Interviewer: How does a binder cover an oily patch of protein while also satisfying the charged groups around it? That is the problem posed by this site on putative uridine kinase C227.14 from Schizosaccharomyces pombe.

The target sequence is: MALQVDAPDVSSYDELYNRAVELLKHQQRVLIGLAGGPGSGKSTLCAILAKAWNERFGSEIVKIIPMDGFHYSLEELDRFDNPEKARALRGAEWTFDADLFYSLVRLMKKITDRELYAPSFDHAIGDPVVDDICVEPKNRILIFEGNYLLLNKPPWSDACKLYDIKAYLPVEHSVARARVAHRHLVSGLCATEEEAIERTDRNDMINLTFVEKNMVTPDIVLQQLRLKTVKTSSL

The starting binder, a nanobody, is: QWQLVESGGGLVQAGGSLRLSCTASGFTFHRYYMGWYRQTAGNEREWVAFITFGGKTFYADSVKGRFTISRDNAKNTVYLQMNSLKPEDTAVYYCAALPEPSGDYWHWGQGTPVTVSS

Co-folded model of the target and the binder:
């Protein structure tokens, strides 16, 4: 009995892999800045690529550092001039600690011979967790992923000078809108589909447009992840 | 104009203790790892300890179990508690922000000298 299942087609990203591996011949660490707006699927793509590339290389050479860990905490947002607006618009560029992100990128580029730590974001807590992601010397390819990694605004643009490869994952606006609204509903952030769509339009779609209009030129424009049908063997 | 000012060094007998302090100004302290380095005459500076954004600590093998790095973000200060001091610990001790705050140049403070007599 032959089964057909859909699996991610990671071969579309072989050029990105090959560029990174070529750079590793000449440097200890390669930094990839992978940007995509809300609903682009960048987090899912990065997780799939990291798994595939680590298997291909034979060790945990790839580590992902999501920009999510660099949200200002809720306590920090409460110190803003308009805390209610800051909480309501969380996810906008100015609700991230861009200076902390830039400090970390500089650190990871410079220090490659010992453990270093990056913050993560815990969705159950709804806040960043300091020192939650461990980066080891064996992690020679770092993928920073987030909405604003290629933003043409300091300090994001200063971090761009440190990425070895700038990658961008575009998304059709109707696809992004549907994905984000669904996520708001399923996560319980919104109680109804109408509320989810309204929140998506007033926040996430604005952030997507802001990214698209204000980014540096990427080195590589990525395709959306495609599935391919593979057979699992049986009699 | 950012600054790092080390203090607390001195002369101490072997087996003794010292606590070094380093006060930072001119940059946002909590956005940096902090570290201690030391230098003997005619040698390169060597790493002693560092402390992460969230307070995880790491030490050179030569000082593990004897030295403790800590930070107080409210006071923009990093500390190095040095116990069970040995003559080999004699050096000028420097603190550093990691990465360097200006981004252009490493510069070191004056340091604080520590002499451990046998």
């Amino acid at each position: 009995m032959a089964l057909q299942v859909d699996a991610p087609d990671v071969s579309s990203y072989d050029e990105l892999y090959n560029r990174a591996v070529e750079l590793l011949k000449h440097q200890q660490r390669v930094l990839i800045g992978l940007a995509g707006g809300p609903g682009s699927g960048k987090s899912t793509l990065c997780a799939i690529l990291a798994k595939a590339w680590n298997e291909r290389f034979g060790s945990e050479i790839v580590k992902i550092i999501p920009m999510d860990g660099f949200h200002y905490s809720l306590e920090e947002l409460d110190r803003f001039d308009n805390p209610e607006k800051a909480r309501a618009l969380r996810g906008a560029e100015w609700t991230f600690d861009a200076d902390l992100f830039y400090s970390l990128v500089r650190l990871m580029k410079k220090i490659t011979d010992r453990e270093l730590y990056a913050p993560s974001f815990d969705h159950a807590i709804g806040d960043p967790v300091v020192d939650d992601i461990c980066v080891e010397p064996k992690n020679r390819i770092l993928i920073f992923e987030g909405n604003y990694l290629l933003l043409n605004k300091p300090p994001w643009s200063d971090a761009c000078k440190l990425y070895d490869i700038k990658a961008y994952l575009p998304v059709e606006h109707s696809v992004a809108r549907a994905r984000v609204a669904h996520r708001h509903l399923v996560s319980g952030l919104c109680a109804t589909e109408e509320e989810a769509i309204e929140r998506t339009d007033r926040n996430d779609m604005i952030n997507l447009t802001f990214v698209e209009k204000n980014m540096v030129t990427p080195d590589i424009v990525l395709q959306q992840l495609r599935l391919k049908t593979v057979k699992t063997s049986s009699l | 104009q950012w600054q790092l000012v080390e203090s607390g060094g001195g002369l101490v007998q072997a087996g003794g203790s010292l606590r070094l302090s380093c006060t930072a100004s001119g940059f946002t302290f909590h956005r940096y790892y902090m570290g201690w380095y030391r230098q003997t005459a005619g040698n390169e500076r060597e790493w002693v300890a560092f402390i992460t954004f969230g307070g995880k600590t790491f030490y050179a093998d030569s000082v593990k179990g004897r030295f403790t790095i800590s930070r107080d973000n409210a006071k923009n200060t990093v500390y190095l508690q040095m116990n069970s001091l040995k003559p080999e610990d004699t050096a000028v001790y420097y603190c550093a922000a990691l990465p360097e705050p200006s981004g252009d140049y490493w510069h070191w403070g004056q340091g604080t000298p520590v002499t451990v007599s046998s």

Designer: The site spans helix, strand and loop, mixing leucines with acidic and basic side chains. Every structure and binding outcome here is computed, not measured. Numbering runs sequentially along each chain and follows no antibody scheme.

Interviewer: What happens with F58W, in the binder's CDR2 loop?

Designer: Phe58 rests against the target's Tyr117. With tryptophan there, predicted affinity falls sharply. The binder has no reliable placement, so I can only infer that the double ring is too bulky. The start remains the running best.

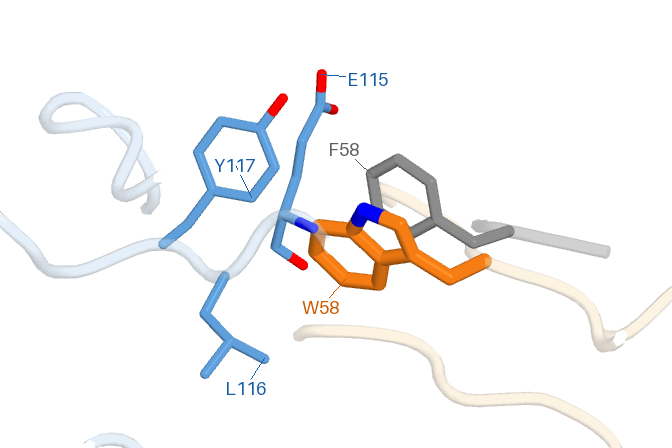
F58W near target Glu115, Leu116 and Tyr117, with the old side chain gray, the new one orange and target residues blue. Only one of the repeated predictions is pictured each time, with dashes for its possible hydrogen bonds; the text counts only contacts that most of the models share.

Interviewer: And Y32W, in CDR1?

Designer: The binder's Tyr32 just grazes Ser103 and Arg106 on the target helix. This candidate is predicted to bind far more weakly, and its position on the target is uncertain. A lightly contacting residue may still occupy a space with little room to spare, so tyrosine stays.

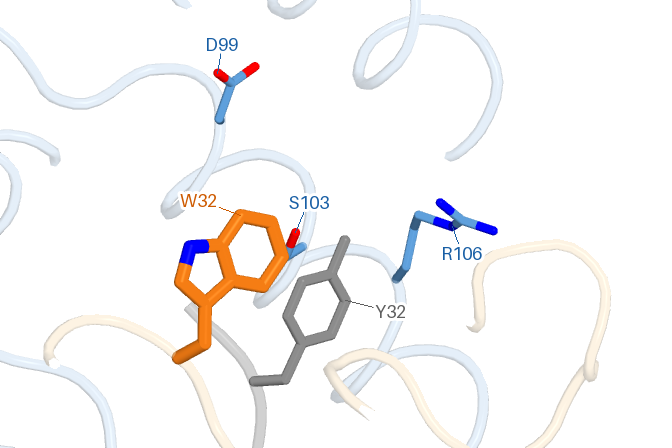
Y32W beside target Asp99, Ser103 and Arg106.

Interviewer: What does F58Y do?

Designer: It adds a hydroxyl to the ring lying against target Tyr117. The modelled interaction gets much weaker, with no trustworthy arrangement of the complex. Perhaps the hydroxyl crowds its neighbours or is buried without a partner. The start still stands.

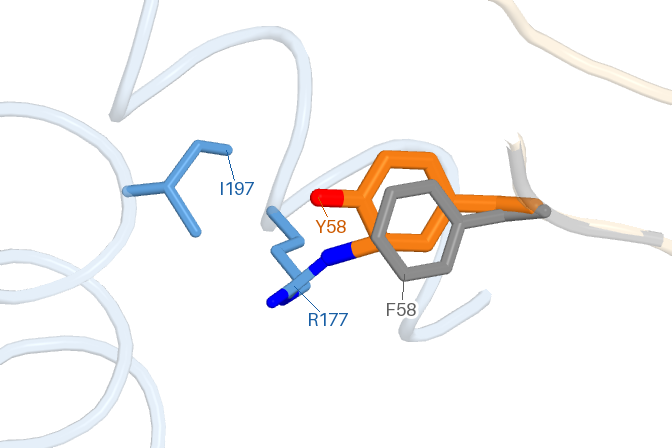
F58Y, with the old binder laid onto the new pose and target Arg177 and Ile197 drawn.

Interviewer: What about F58I?

Designer: That replaces the same ring on Tyr117 with a branched aliphatic side chain, and predicted affinity rises. Ile58 touches both Glu115 and Tyr117 of the target, and the binder's Phe50 gains contact with target Leu116. Since both larger aromatics do badly, a compact hydrophobic group probably lets this face settle against the target strand. This becomes the running best.

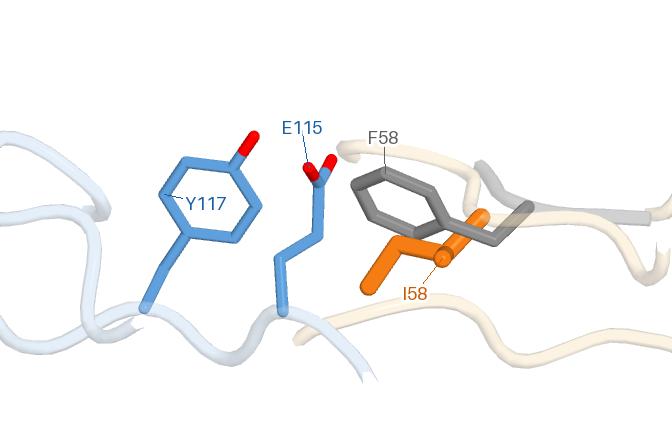
F58I with target Glu115 and Tyr117.

Interviewer: With Ile58 in place, how does H30Q fare?

Designer: His30, in CDR1, has no consistent contact with the target. Predicted affinity is essentially unchanged, and glutamine finds no partner either. Elsewhere, binder Leu98 and Glu100 pick up contacts with target Ile111 and Lys110 respectively, while binder Gly54 loses its backbone hydrogen bond to target Asp131. Those shifts may offset each other, and the swap is not kept.

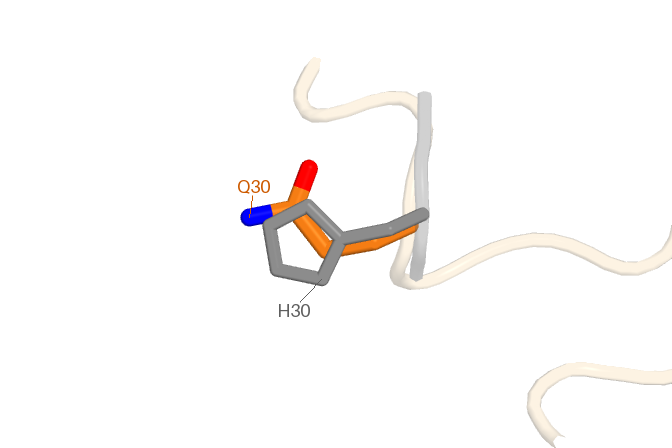
H30Q, with no target residue close enough to draw.

Interviewer: And H30M?

Designer: Methionine replaces the same unengaged histidine, and the candidate is predicted to bind more weakly. Met30 makes no lasting contact, and the binder's Phe53 comes away from target Leu100. An exposed greasy side chain may disturb the nearby loops, though the contacts don't show how. The running best is unchanged.

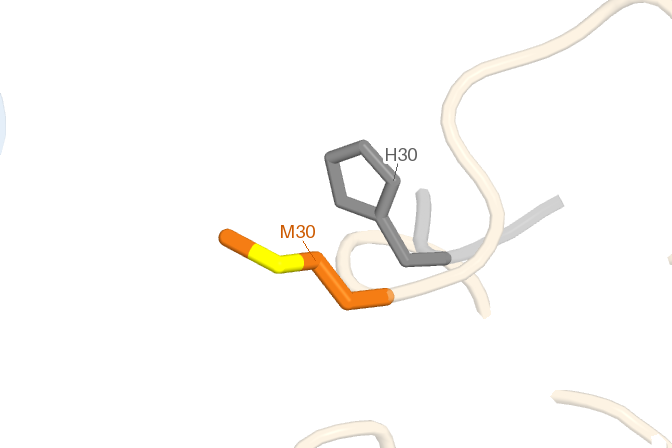
H30M, with no target residue near enough to appear.

Interviewer: In CDR3, what comes of P101W?

Designer: The binder's Pro101 only brushes target Arg106. Predicted affinity is far lower after the swap, and no dependable pose emerges. Proline may hold the loop in shape, or tryptophan may simply not fit; this candidate cannot separate the two. Proline stays.

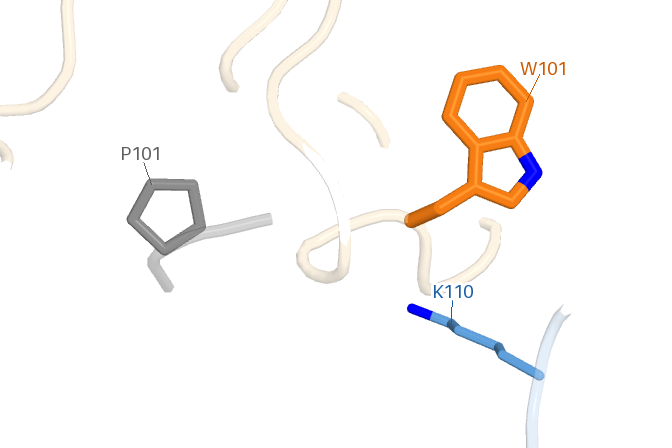
P101W, with the old binder laid onto the new pose and target Lys110 drawn.

Interviewer: What about H30R?

Designer: Again the starting point is a histidine with no steady partner. The modelled interaction gets stronger. Arg30 forms a salt bridge with target Asp97, although the backbone bond from binder Gly54 to target Asp131 is lost. Arginine likely succeeds by combining reach with positive charge, which neither glutamine nor methionine does. It joins Ile58 in the running best.

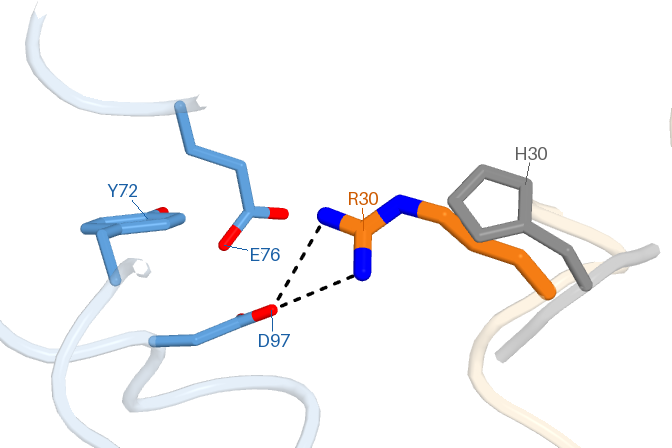
H30R with target Tyr72, Glu76 and Asp97.

Interviewer: How does Y32Q compare with that design?

Designer: It removes the binder ring that skims target Ser103 and Arg106, and predicted affinity falls steeply. Gln32 keeps only a faint touch on Ser103. The binder's Arg30 switches its salt bridge from target Asp97 to Glu76, and its Arg31 loses both packing and a salt bridge with target Asp99. New backbone hydrogen bonds from binder Pro101 and Asp104 to Arg106 don't compensate. Taken with Y32W, this suggests tyrosine is the size that braces CDR1, and it is retained.

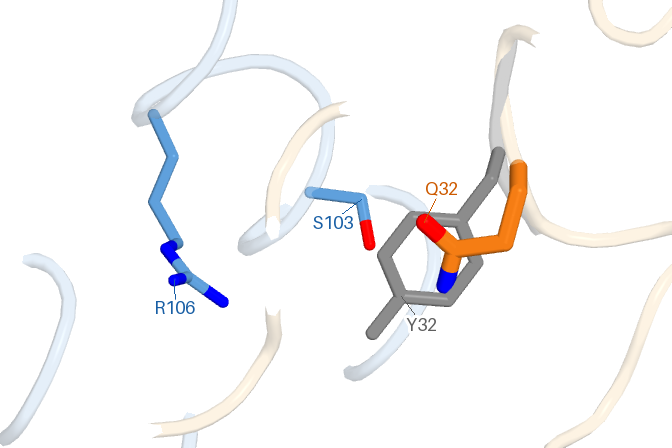
Y32Q beside target Ser103 and Arg106.

Interviewer: What happens with L98A?

Designer: Leu98, in CDR3, lightly touches the target's Ser103, Leu107 and Ile111. With alanine, the binder is predicted to bind much more weakly and cannot be placed with confidence. A lone methyl group may leave a cavity or fail to support the loop. The swap is dropped.

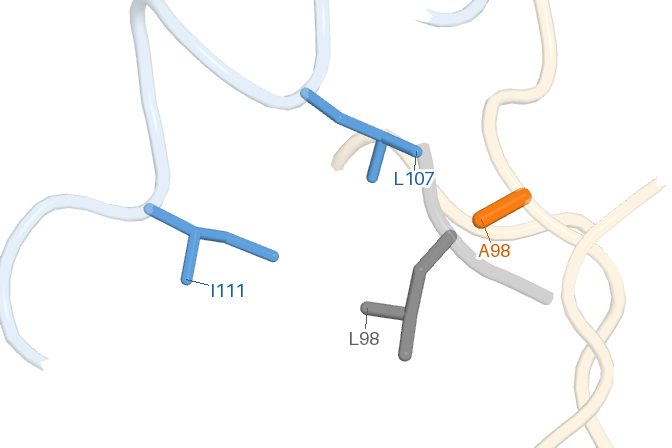
L98A with target Leu107 and Ile111.

Interviewer: And L98V?

Designer: Valine replaces the same loosely touching leucine, and predicted affinity is higher. Val98 sits firmly against target Leu107 and Ile111. Its branch lies closer to the backbone than leucine's, which plausibly fits this hydrophobic patch while supplying bulk that alanine lacks. It is carried forward with Arg30 and Ile58.

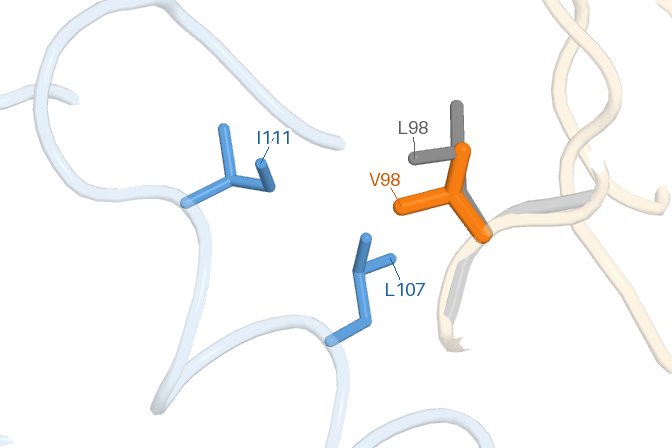
L98V with target Leu107 and Ile111.

Interviewer: What does K56N do in CDR2?

Designer: Lys56 lies along the target's Tyr117 and Asp131 and makes a backbone hydrogen bond to that aspartate. The modelled interaction gets weaker. Asn56 still touches Asp131 but loses the bond and the tyrosine contact. Binder Trp106 gains contact with target Lys110, while binder Pro99 leaves target Ser103. Asparagine is probably too short to lie across the ring as lysine does, so lysine stays.

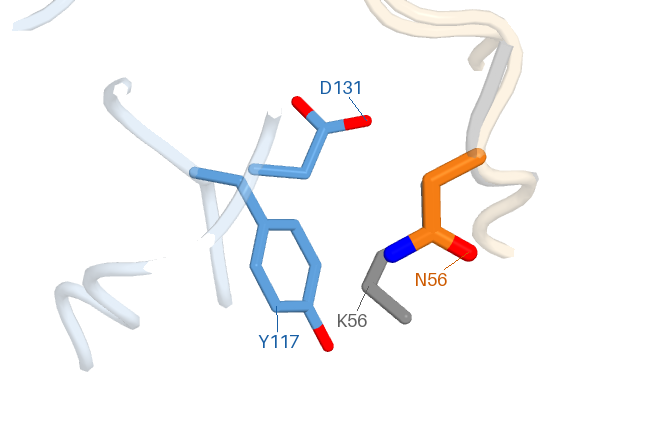
K56N with target Tyr117 and Asp131.

Interviewer: How about R31T?

Designer: The binder's Arg31 forms salt bridges with target Asp97 and Asp99, presses against Asp99 and Leu100, and bonds to Ser103 through its backbone. Predicted affinity holds about level. Thr31 keeps the Leu100 contact and the backbone bond, without either salt bridge. Binder Tyr32 and Trp106 gain contacts with target Arg106 and Lys110 respectively, while binder Lys56 loses its bond to Asp131 and Pro99 its contact with Ser103. The bridges may be worth little after the cost of shedding water, or the new contacts may offset them. The running best keeps arginine.

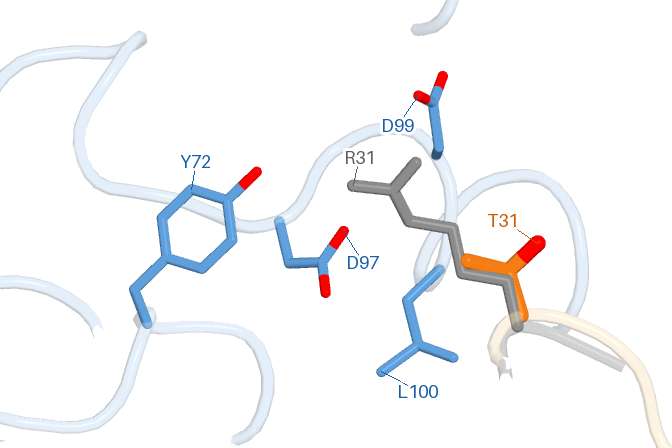
R31T with target Tyr72, Asp97, Asp99 and Leu100.

Interviewer: And K56F?

Designer: Phenylalanine replaces the lysine lying along target Tyr117 and Asp131. Predicted affinity falls a long way, and there is no credible pose to inspect. Together with K56N, that suggests a need for a long, flexible side chain, perhaps with a positive charge near the aspartate. Lysine is kept.

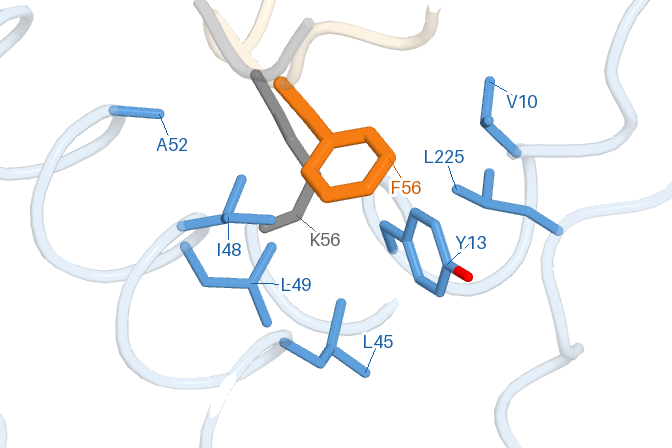
K56F, with the old binder laid onto the new pose and target residues including Tyr13, Leu45, Ile48 and Leu49 drawn.

Interviewer: Which design is best overall?

Designer: The one carrying H30R, F58I and L98V. It is predicted to bind far more tightly than the start, with a confidently modelled interface.

Its sequence is: QWQLVESGGGLVQAGGSLRLSCTASGFTFRRYYMGWYRQTAGNEREWVAFITFGGKTIYADSVKGRFTISRDNAKNTVYLQMNSLKPEDTAVYYCAAVPEPSGDYWHWGQGTPVTVSS

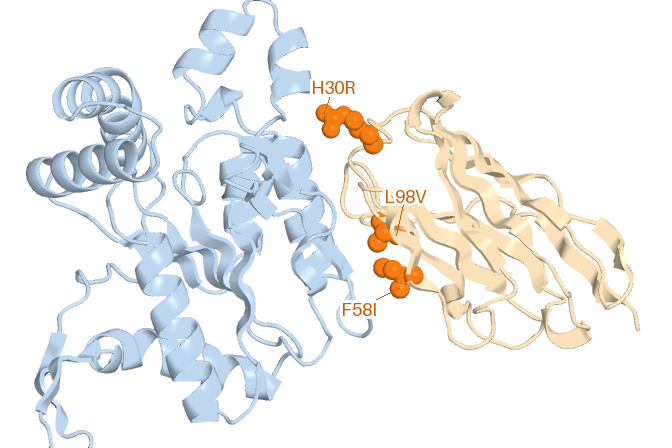
The whole final complex, with the target pale blue, the binder pale orange and the side chains changed by H30R, F58I and L98V as orange spheres.

Interviewer: So what does this target want from a binder?

Designer: The predictions favor a closely fitted hydrophobic centre. Compact, branched side chains suit binder position 58, against target Glu115 and Tyr117, and position 98, against Leu107 and Ile111. Around them, the binder's Tyr33, Phe50, Phe53 and Pro99 cover the target's leucines, Trp47 meets target Arg114, and Thr52 and the Glu100 backbone bond to target Asp131 and Arg106 respectively, though no swap tests these.

At the rim, they favor arginine at binder position 30 to reach target Asp97, lysine at 56, and tyrosine at 32, which hydrogen-bonds to target Arg106 in the best design. Position 31 tolerates threonine despite the lost salt bridges. They argue against larger aromatics at 32 and 58, phenylalanine at 56, tryptophan at 101 and methionine at 30, and also against trimming 98 to alanine, 32 to glutamine or 56 to asparagine.